User: The target is LytTR family DNA-binding domain-containing protein, from Senegalimassilia, and the binder is an 89-residue minibinder. No laboratory measurement backs any structure or binding outcome here; all of them are computed predictions.

Target sequence: MVDPAEVEFVESERRKVRLHSVRGECIETYATLGQMLDMLPECFVHCHKSYLVNMACIVELRPSSVLLRSGREVPVSQRQRTSVRDSFFHYVGLNAR

Starting binder sequence: QNKYNFKNLTPEQLLIALTMMALTADPSDEELHKKVSEYAREYLKDYSVEEIKSVLDRMERFKKENGEDAKYASGYIKILEKALKEKEQ

In silico complex, binder last:
């Protein structure tokens, strides 16, 4: 596994996932997004049925995507927008209950 | 656990949190909105004038780009403007 801090997002396609680095490099492996979440740090979250995103790399939430530090955009499903928000709040320490 | 760690939010993280809240808000989120507003006021006490201006400028752009979909954006902008005014006098 490469350094998780270098991974901006993970996409799934069929039986594989692609890990996309901040530098534009891509590593492909046989796995599901669920299996990847079990192996990756807690800064990763589902944002779409086919994508995980590294919350440390998010710079903006948009109506149907997140903008990343690299300038790339990753889709966010309408169903998961609030989940992404709540996960980000927890990640940065805004969940003060 | 560090439940109330105000020094963990950078100006960028605050901006992201405010825009996320504004974009995803619904009526069930009123208590969260109040807490986010309270945290914003506390974090802004530690920001420089330049940092507050940067967050304010980006919040205004966000509101312009998202219109009515950016609920709470006007309220957050008022919080930022008040903090800036207090820093300038």
């Amino acid at each position: 596994m490469v350094d998780p801090a270098e991974v901006e997002f993970v996409e799934s396609e069929r039986r594989k996932v692609r890990l996309h680095s901040v530098r534009g490099e891509c590593i492909e492996t046989y796995a599901t997004l669920g299996q990847m979440l079990d192996m990756l740090p807690e800064c990763f979250v589902h944002c779409h049925k086919s994508y995980l995103v590294n919350m440390a790399c998010i710079v903006e939430l948009r109506p149907s995507s997140v903008l990343l530090r690299s300038g790339r955009e990753v889709p966010v499903s309408q169903r998961q927008r609030t989940s992404v928000r709540d996960s980000f709040f927890h990640y940065v320490g805004l969940n003060a209950r | 656990q560090n439940k109330y760690n105000f020094k963990n939010l950078t100006p960028e993280q605050l901006l992201i949190a405010l825009t996320m809240m504004a974009l995803t808000a619904d009526p069930s989120d009123e208590e969260l909105h109040k807490k986010v507003s309270e945290y914003a006021r506390e974090y802004l006490k530690d920001y420089s004038v330049e940092e507050i201006k940067s967050v304010l400028d980006r919040m205004e752009r966000f509101k312009k780009e998202n219109g009515e979909d950016a609920k709470y954006a006007s309220g957050y902008i008022k919080i930022l403007e008040k903090a800036l005014k207090e820093k300038e006098q």

The first mutant carries L9K and A17N. L9 is in a loop and A17 in helix 1. What do they do?

Model: This mutant is expected to be a much weaker binder, so the starting design remains the best design so far. L9 touches the target's V92 and L94, and A17 sits against its F89. With K9 and N17, the model gives no reliable placement of the binder, so there are no new contacts to compare. A likely reason is that both mutations put polar groups where the target offers greasy side chains, but the pair can't be separated.

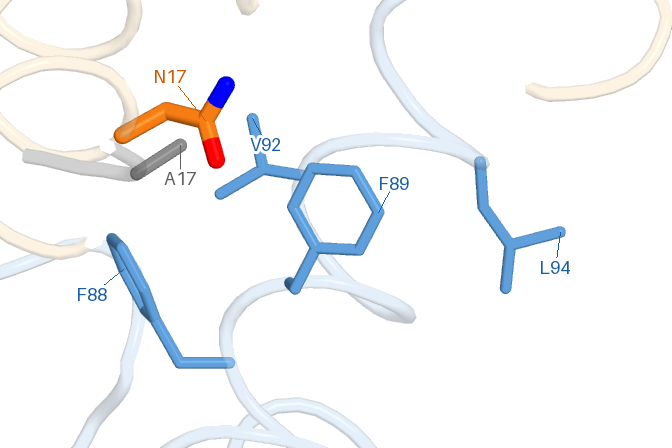
Close-up of A17N, with the old side chain in gray, the new one in orange and the target's F88, F89, V92 and L94 in blue. Each close-up shows one of several predicted models, with close polar atoms joined by dashes; the discussion ignores those that don't recur across predictions.

User: What about L9I together with D29E, both in loops?

Model: By the score, this mutant is superior, and both mutations are carried forward. I9 stays near the target's V92 and L94, though more loosely than L9 did. E29 keeps the salt bridge that D29 makes with the target's R85, while the binder's L32 loses its contact with F89. Both changes preserve the character of the side chain, greasy at 9 and acidic at 29. The contacts don't show where the gain comes from.

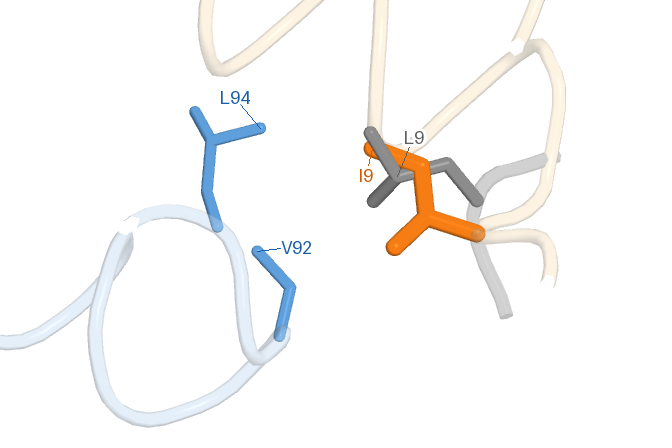
Close-up of L9I beside the target's V92 and L94.

User: Next is E12F alone, in helix 1.

Model: It is predicted to be tolerated, with no real change, so it isn't carried forward. E12 forms a salt bridge with the target's R69. F12 gives that up and rests against V59 instead. Perhaps the new greasy contact roughly pays for the lost charge pairing.

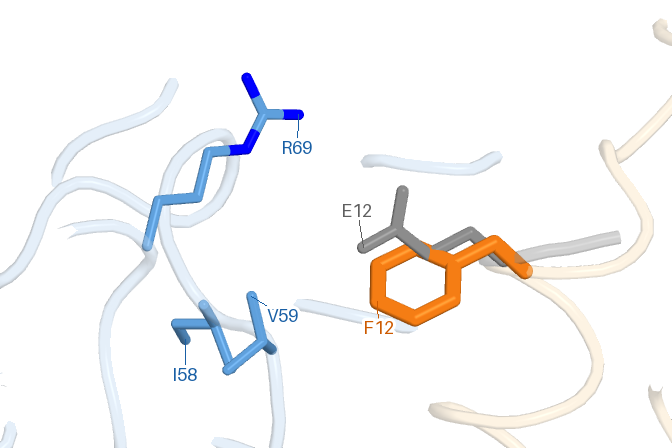
Close-up of E12F near the target's I58, V59 and R69.

User: Now M20Y and M21Q, neighbours in helix 1.

Model: Together they are predicted to be very damaging, and the best design so far stands. M20 lies among the target's I58, L61, R85 and F88, and M21 touches R85 and F89. Y20 keeps L61 and R85 but trades I58 and F88 for R62 and P63; Q21 keeps only F89. The whole binder shifts, and L23 loses several contacts. Tyrosine's bulk may not fit where M20 sat, though Q21 could share the blame.

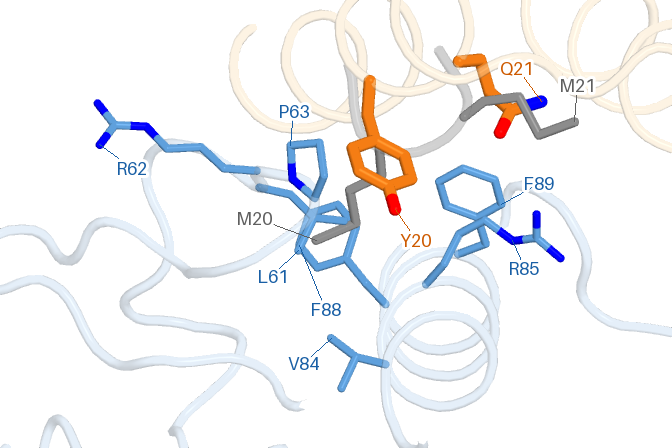
Close-up of M20Y and M21Q among the target's L61, R62, P63, V84, R85, F88 and F89.

User: And M20L by itself?

Model: That mutant is expected to be a stronger binder, and M20L is carried forward. L20 still meets the target's L61, R85 and F88, losing only I58. Around it, E12 gains V59, while Q13 and A17 gain F88; L23 lets go of R62 and P63. A compact greasy side chain seems to suit this spot, and since the mutation is alone, the gain is its own.

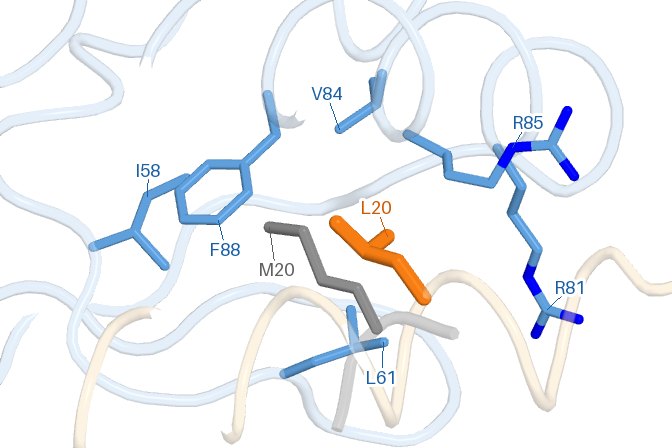
Close-up of M20L with the target's I58, L61, R81, V84, R85 and F88.

User: Then E29A, again a single mutation.

Model: It is predicted to be badly damaging, and E29 stays. E29 holds a salt bridge with the target's R85, whereas A29 only grazes that residue. F6 picks up L94 and L32 picks up R85, yet the outcome is still far worse. The simplest inference is that an acid facing R85 matters, and alanine has no charge to offer.

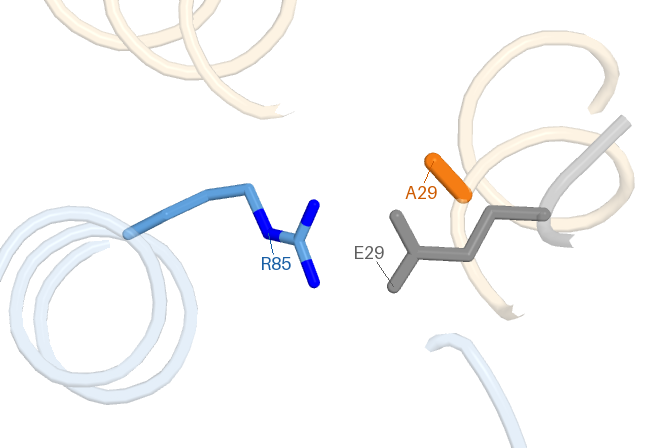
Close-up of E29A beside the target's R85.

User: The next mutant combines four: E12K, M21Q, E29F and N66S.

Model: It is far inferior by the score, and nothing is kept. Before the change, E12 pairs with the target's R69 and touches V59, M21 touches R85 and F89, E29 pairs with R85, and N66, in helix 3, lies at the edge of P63. Afterwards the model can't place the binder dependably. Two acids that face arginines are gone, one replaced by a positive lysine, which plausibly hurts, but the four effects can't be told apart.

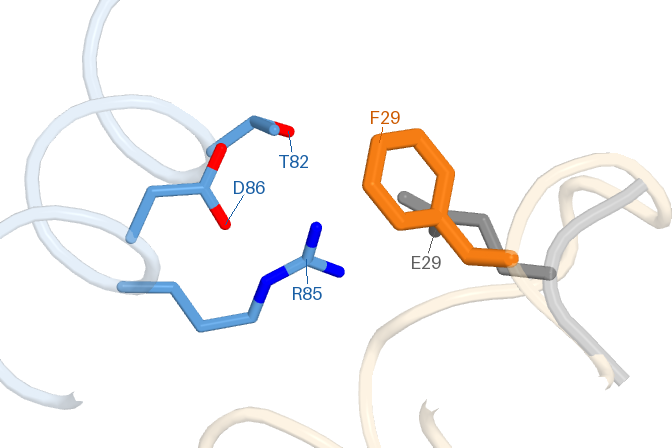
Close-up of E29F, laid onto the earlier design's pose, near the target's T82, R85 and D86.

User: How does N2M with E29D fare? N2 is in the loop near the start of the chain.

Model: This one is expected to be a weaker binder, so the best design so far is unchanged. N2 has no steady contact with the target, and M2 only brushes N95, A96 and R97. D29 still forms the salt bridge with R85. The contacts therefore don't explain the loss, and neither mutation can be singled out.

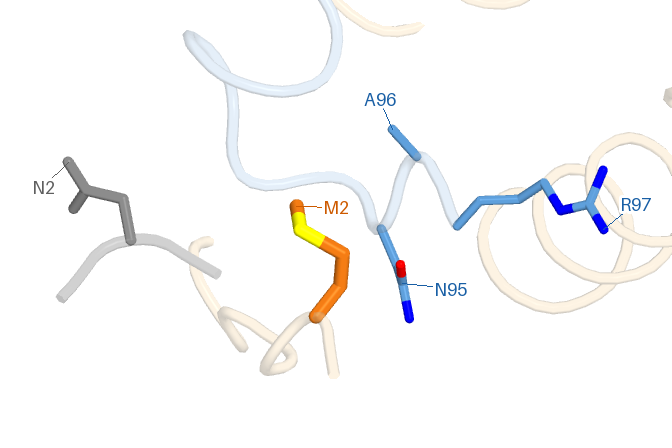
Close-up of N2M, with the old binder laid onto the new pose, near the target's N95, A96 and R97.

User: Four more at once: E12T, A17V and T19Q in helix 1, and D26K in the loop after it.

Model: The combination is predicted to be advantageous, and all four are carried forward. T12 keeps the contact with the target's V59 but drops the salt bridge with R69. V17 stays against F88 and F89, as A17 did. T19 only touches L61; Q19 touches it too, and adds hydrogen bonds to E60 and to the backbone of L61. K26 comes close to T82, where D26 had no steady contact. The new hydrogen bonds may help, but no single mutation can claim the gain.

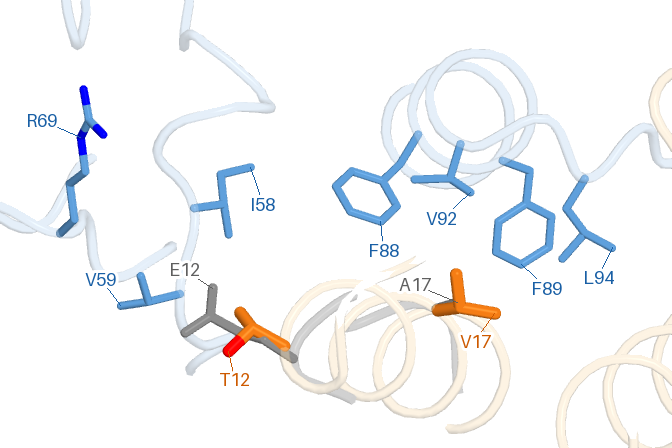
Close-up of A17V and E12T with the target's I58, V59, R69, F88, F89, V92 and L94.

User: What happens with M21V and Y39E? Y39 is in helix 2.

Model: The mutant is inferior by the score, and neither mutation is kept. V21 still touches the target's F89, as M21 does. Y39 rests on L94, but E39 has no steady contact. Swapping an aromatic ring for a charge beside a greasy leucine is a plausible cause, though the smaller V21 may contribute.

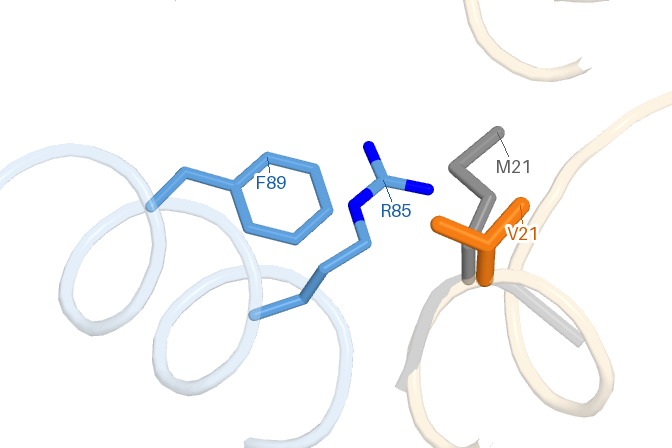
Close-up of M21V beside the target's R85 and F89.

User: And F6L, E29Y, Y43F and N66D together?

Model: They are predicted to be strongly damaging as a set, so the best design so far holds. F6, in a loop, covers the target's G93 and L94; L6 makes no steady contact. Y29 touches R85 but can't form E29's salt bridge. Position 43 has no steady contact before or after, and D66 sits more firmly on P63 than N66 did. Losing the charge pairing with R85 probably matters, as E29A suggests, but the share of each mutation is unknown.

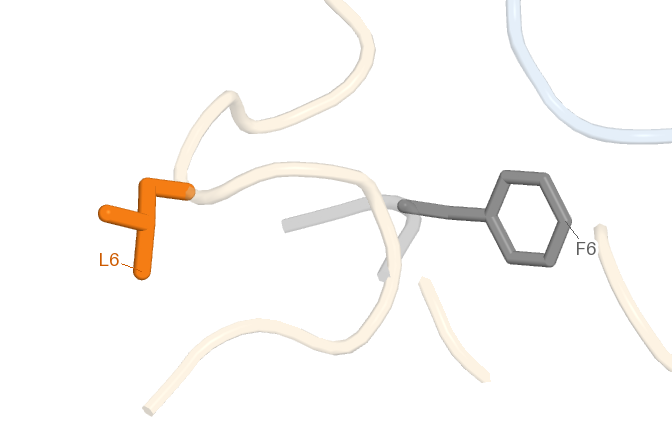
Close-up of F6L, with the old binder laid onto the new pose and no target residue close enough to draw.

User: Now K7R, in a loop, with I16V in helix 1.

Model: The pair makes no real difference to predicted binding, and the design isn't updated. Neither K7 nor R7 has a steady contact. I16 lies against the target's I58, V59, E60 and F88, and V16 keeps all but E60. Q19 also loses its hydrogen bond to E60. Valine is close to isoleucine in size and greasiness, which fits the flat result.

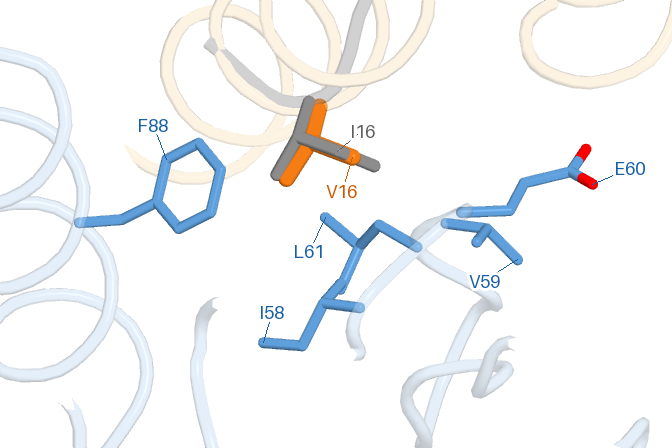
Close-up of I16V among the target's I58, V59, E60, L61 and F88.

User: Try I16M with M21Q.

Model: That mutant is expected to be a weaker binder, and it is set aside. M16 gives up the target's V59 and gains L61, keeping I58, E60 and F88. Q21 only skims R85 and F89, where M21 sat firmly on F89. Polar glutamine is a plausible weak point beside that ring, but M16 can't be cleared.

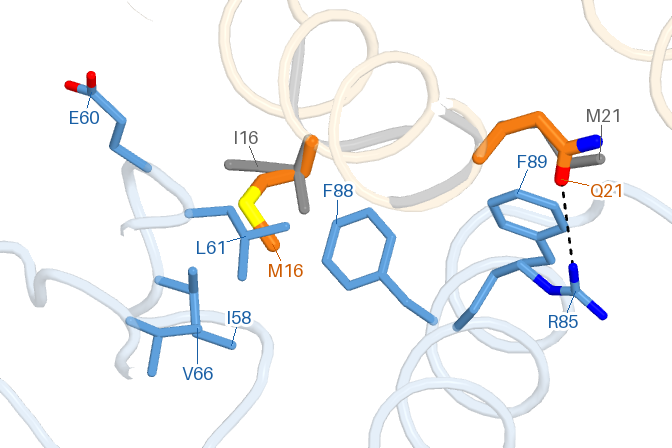
Close-up of I16M and M21Q with the target's I58, E60, L61, V66, R85, F88 and F89.

User: What about L23M in helix 1 and L32K in helix 2?

Model: Both are tolerated in the prediction, leaving binding about the same, so neither is adopted. M23 keeps L23's contact with the target's L61. K32 still lies along F89, as L32 does, but brings its positive charge near R85. Any cost of that repulsion may be offset by the contacts K32 makes; the pair doesn't settle it.

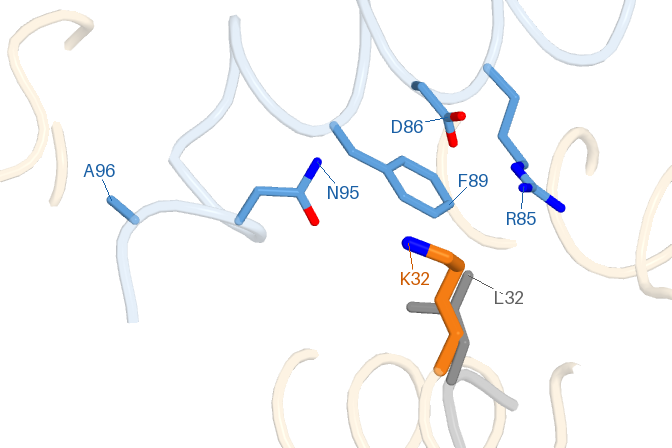
Close-up of L32K near the target's R85, D86, F89, N95 and A96.

User: Q19Y alone?

Model: The mutation is predicted to be damaging, to a plain rather than a drastic degree, and Q19 remains. Y19 still touches the target's L61 but loses both of Q19's hydrogen bonds, to E60 and to the backbone of L61. I16 and F62 lose contacts as well. Those missing hydrogen bonds are a reasonable explanation.

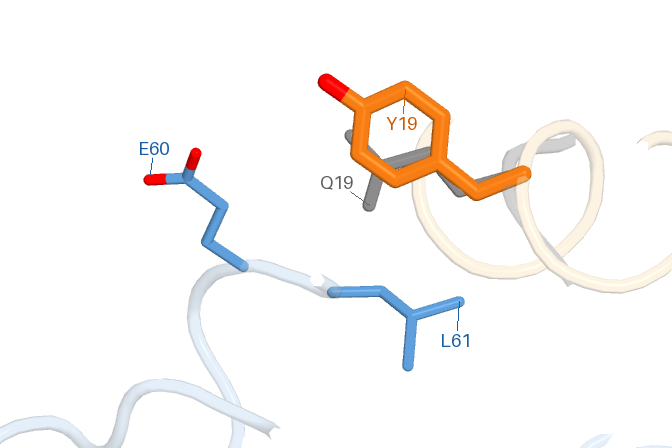
Close-up of Q19Y beside the target's E60 and L61.

User: And G75K, in helix 4?

Model: By the score it is neither superior nor inferior, and G75 stays. Neither G75 nor K75 has a steady contact with the target, which fits the lack of effect, although F62 loses its contact with L61.

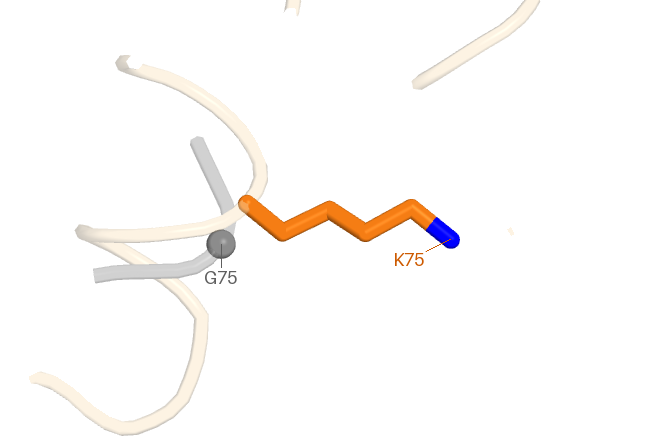
Close-up of G75K, with no target residue close enough to draw.

User: Next, L20W with M21T.

Model: This mutant is expected to be a far weaker binder and is not kept. L20 sits on the target's L61, R85 and F88. W20 reaches V66, V84 and F89 as well, but loses F88. T21 only grazes F89, and both Q19 and T24 lose contacts. Tryptophan may be too large for this spot, though the loss at 21 is mixed in.

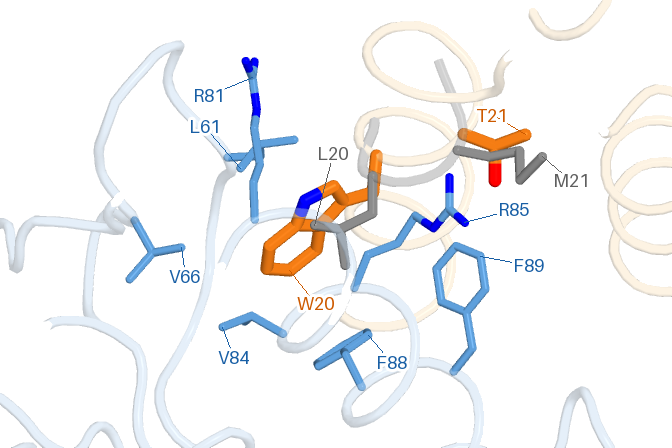
Close-up of L20W and M21T with the target's L61, V66, R81, V84, R85, F88 and F89.

User: So which design ends up best?

Model: It is the one carrying L9I, E12T, A17V, T19Q, M20L, D26K and D29E, and it is predicted to be a far stronger binder than the start.

Final binder sequence: QNKYNFKNITPTQLLIVLQLMALTAKPSEEELHKKVSEYAREYLKDYSVEEIKSVLDRMERFKKENGEDAKYASGYIKILEKALKEKEQ

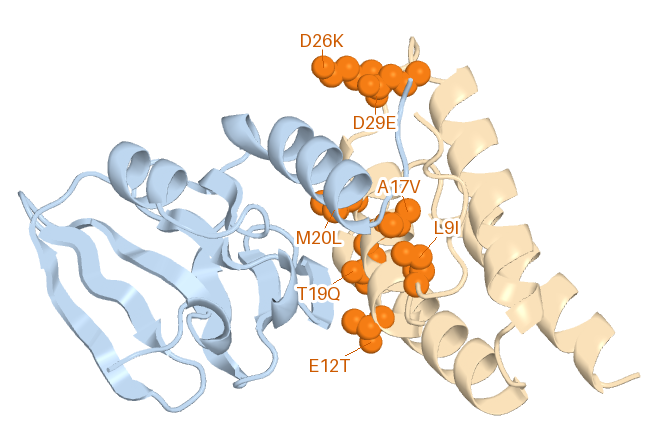
The whole final complex, with the target in pale blue, the binder in pale orange and the side chains that differ from the start as orange spheres.

User: What does this target want from a binder?

Model: The predictions favor a greasy helix 1 laid against the target's V59, L61, F88 and F89, with a few well-placed polar partners around it.

The clearest lessons come from single mutations. Position 20 wants a compact greasy side chain: leucine beats methionine, while tyrosine and tryptophan appear only in much worse mutants, each alongside a change at 21. Position 29 wants an acid for R85. Alanine there is badly damaging, and the mutants with phenylalanine or tyrosine do no better; glutamate looks a safer choice than aspartate, but that comparison is never isolated. Position 19 favors glutamine, which can hydrogen-bond at E60 and L61, over tyrosine.

Other lessons are less certain. Keep methionine at 21, since every mutant that changes it is worse, though always with other mutations. Positions 9 and 17 seem to want greasy side chains, and 16 accepts isoleucine or valine. Position 12 is flexible: phenylalanine is tolerated and threonine sits in the best design, but lysine near R69 is a risk. Y39 and F6 are worth keeping over L94. R58, which pairs with E60 in the final model, is never tested.

Above all, avoid removing the acid at 29, crowding position 20, or placing polar groups against F89 without a partner for them.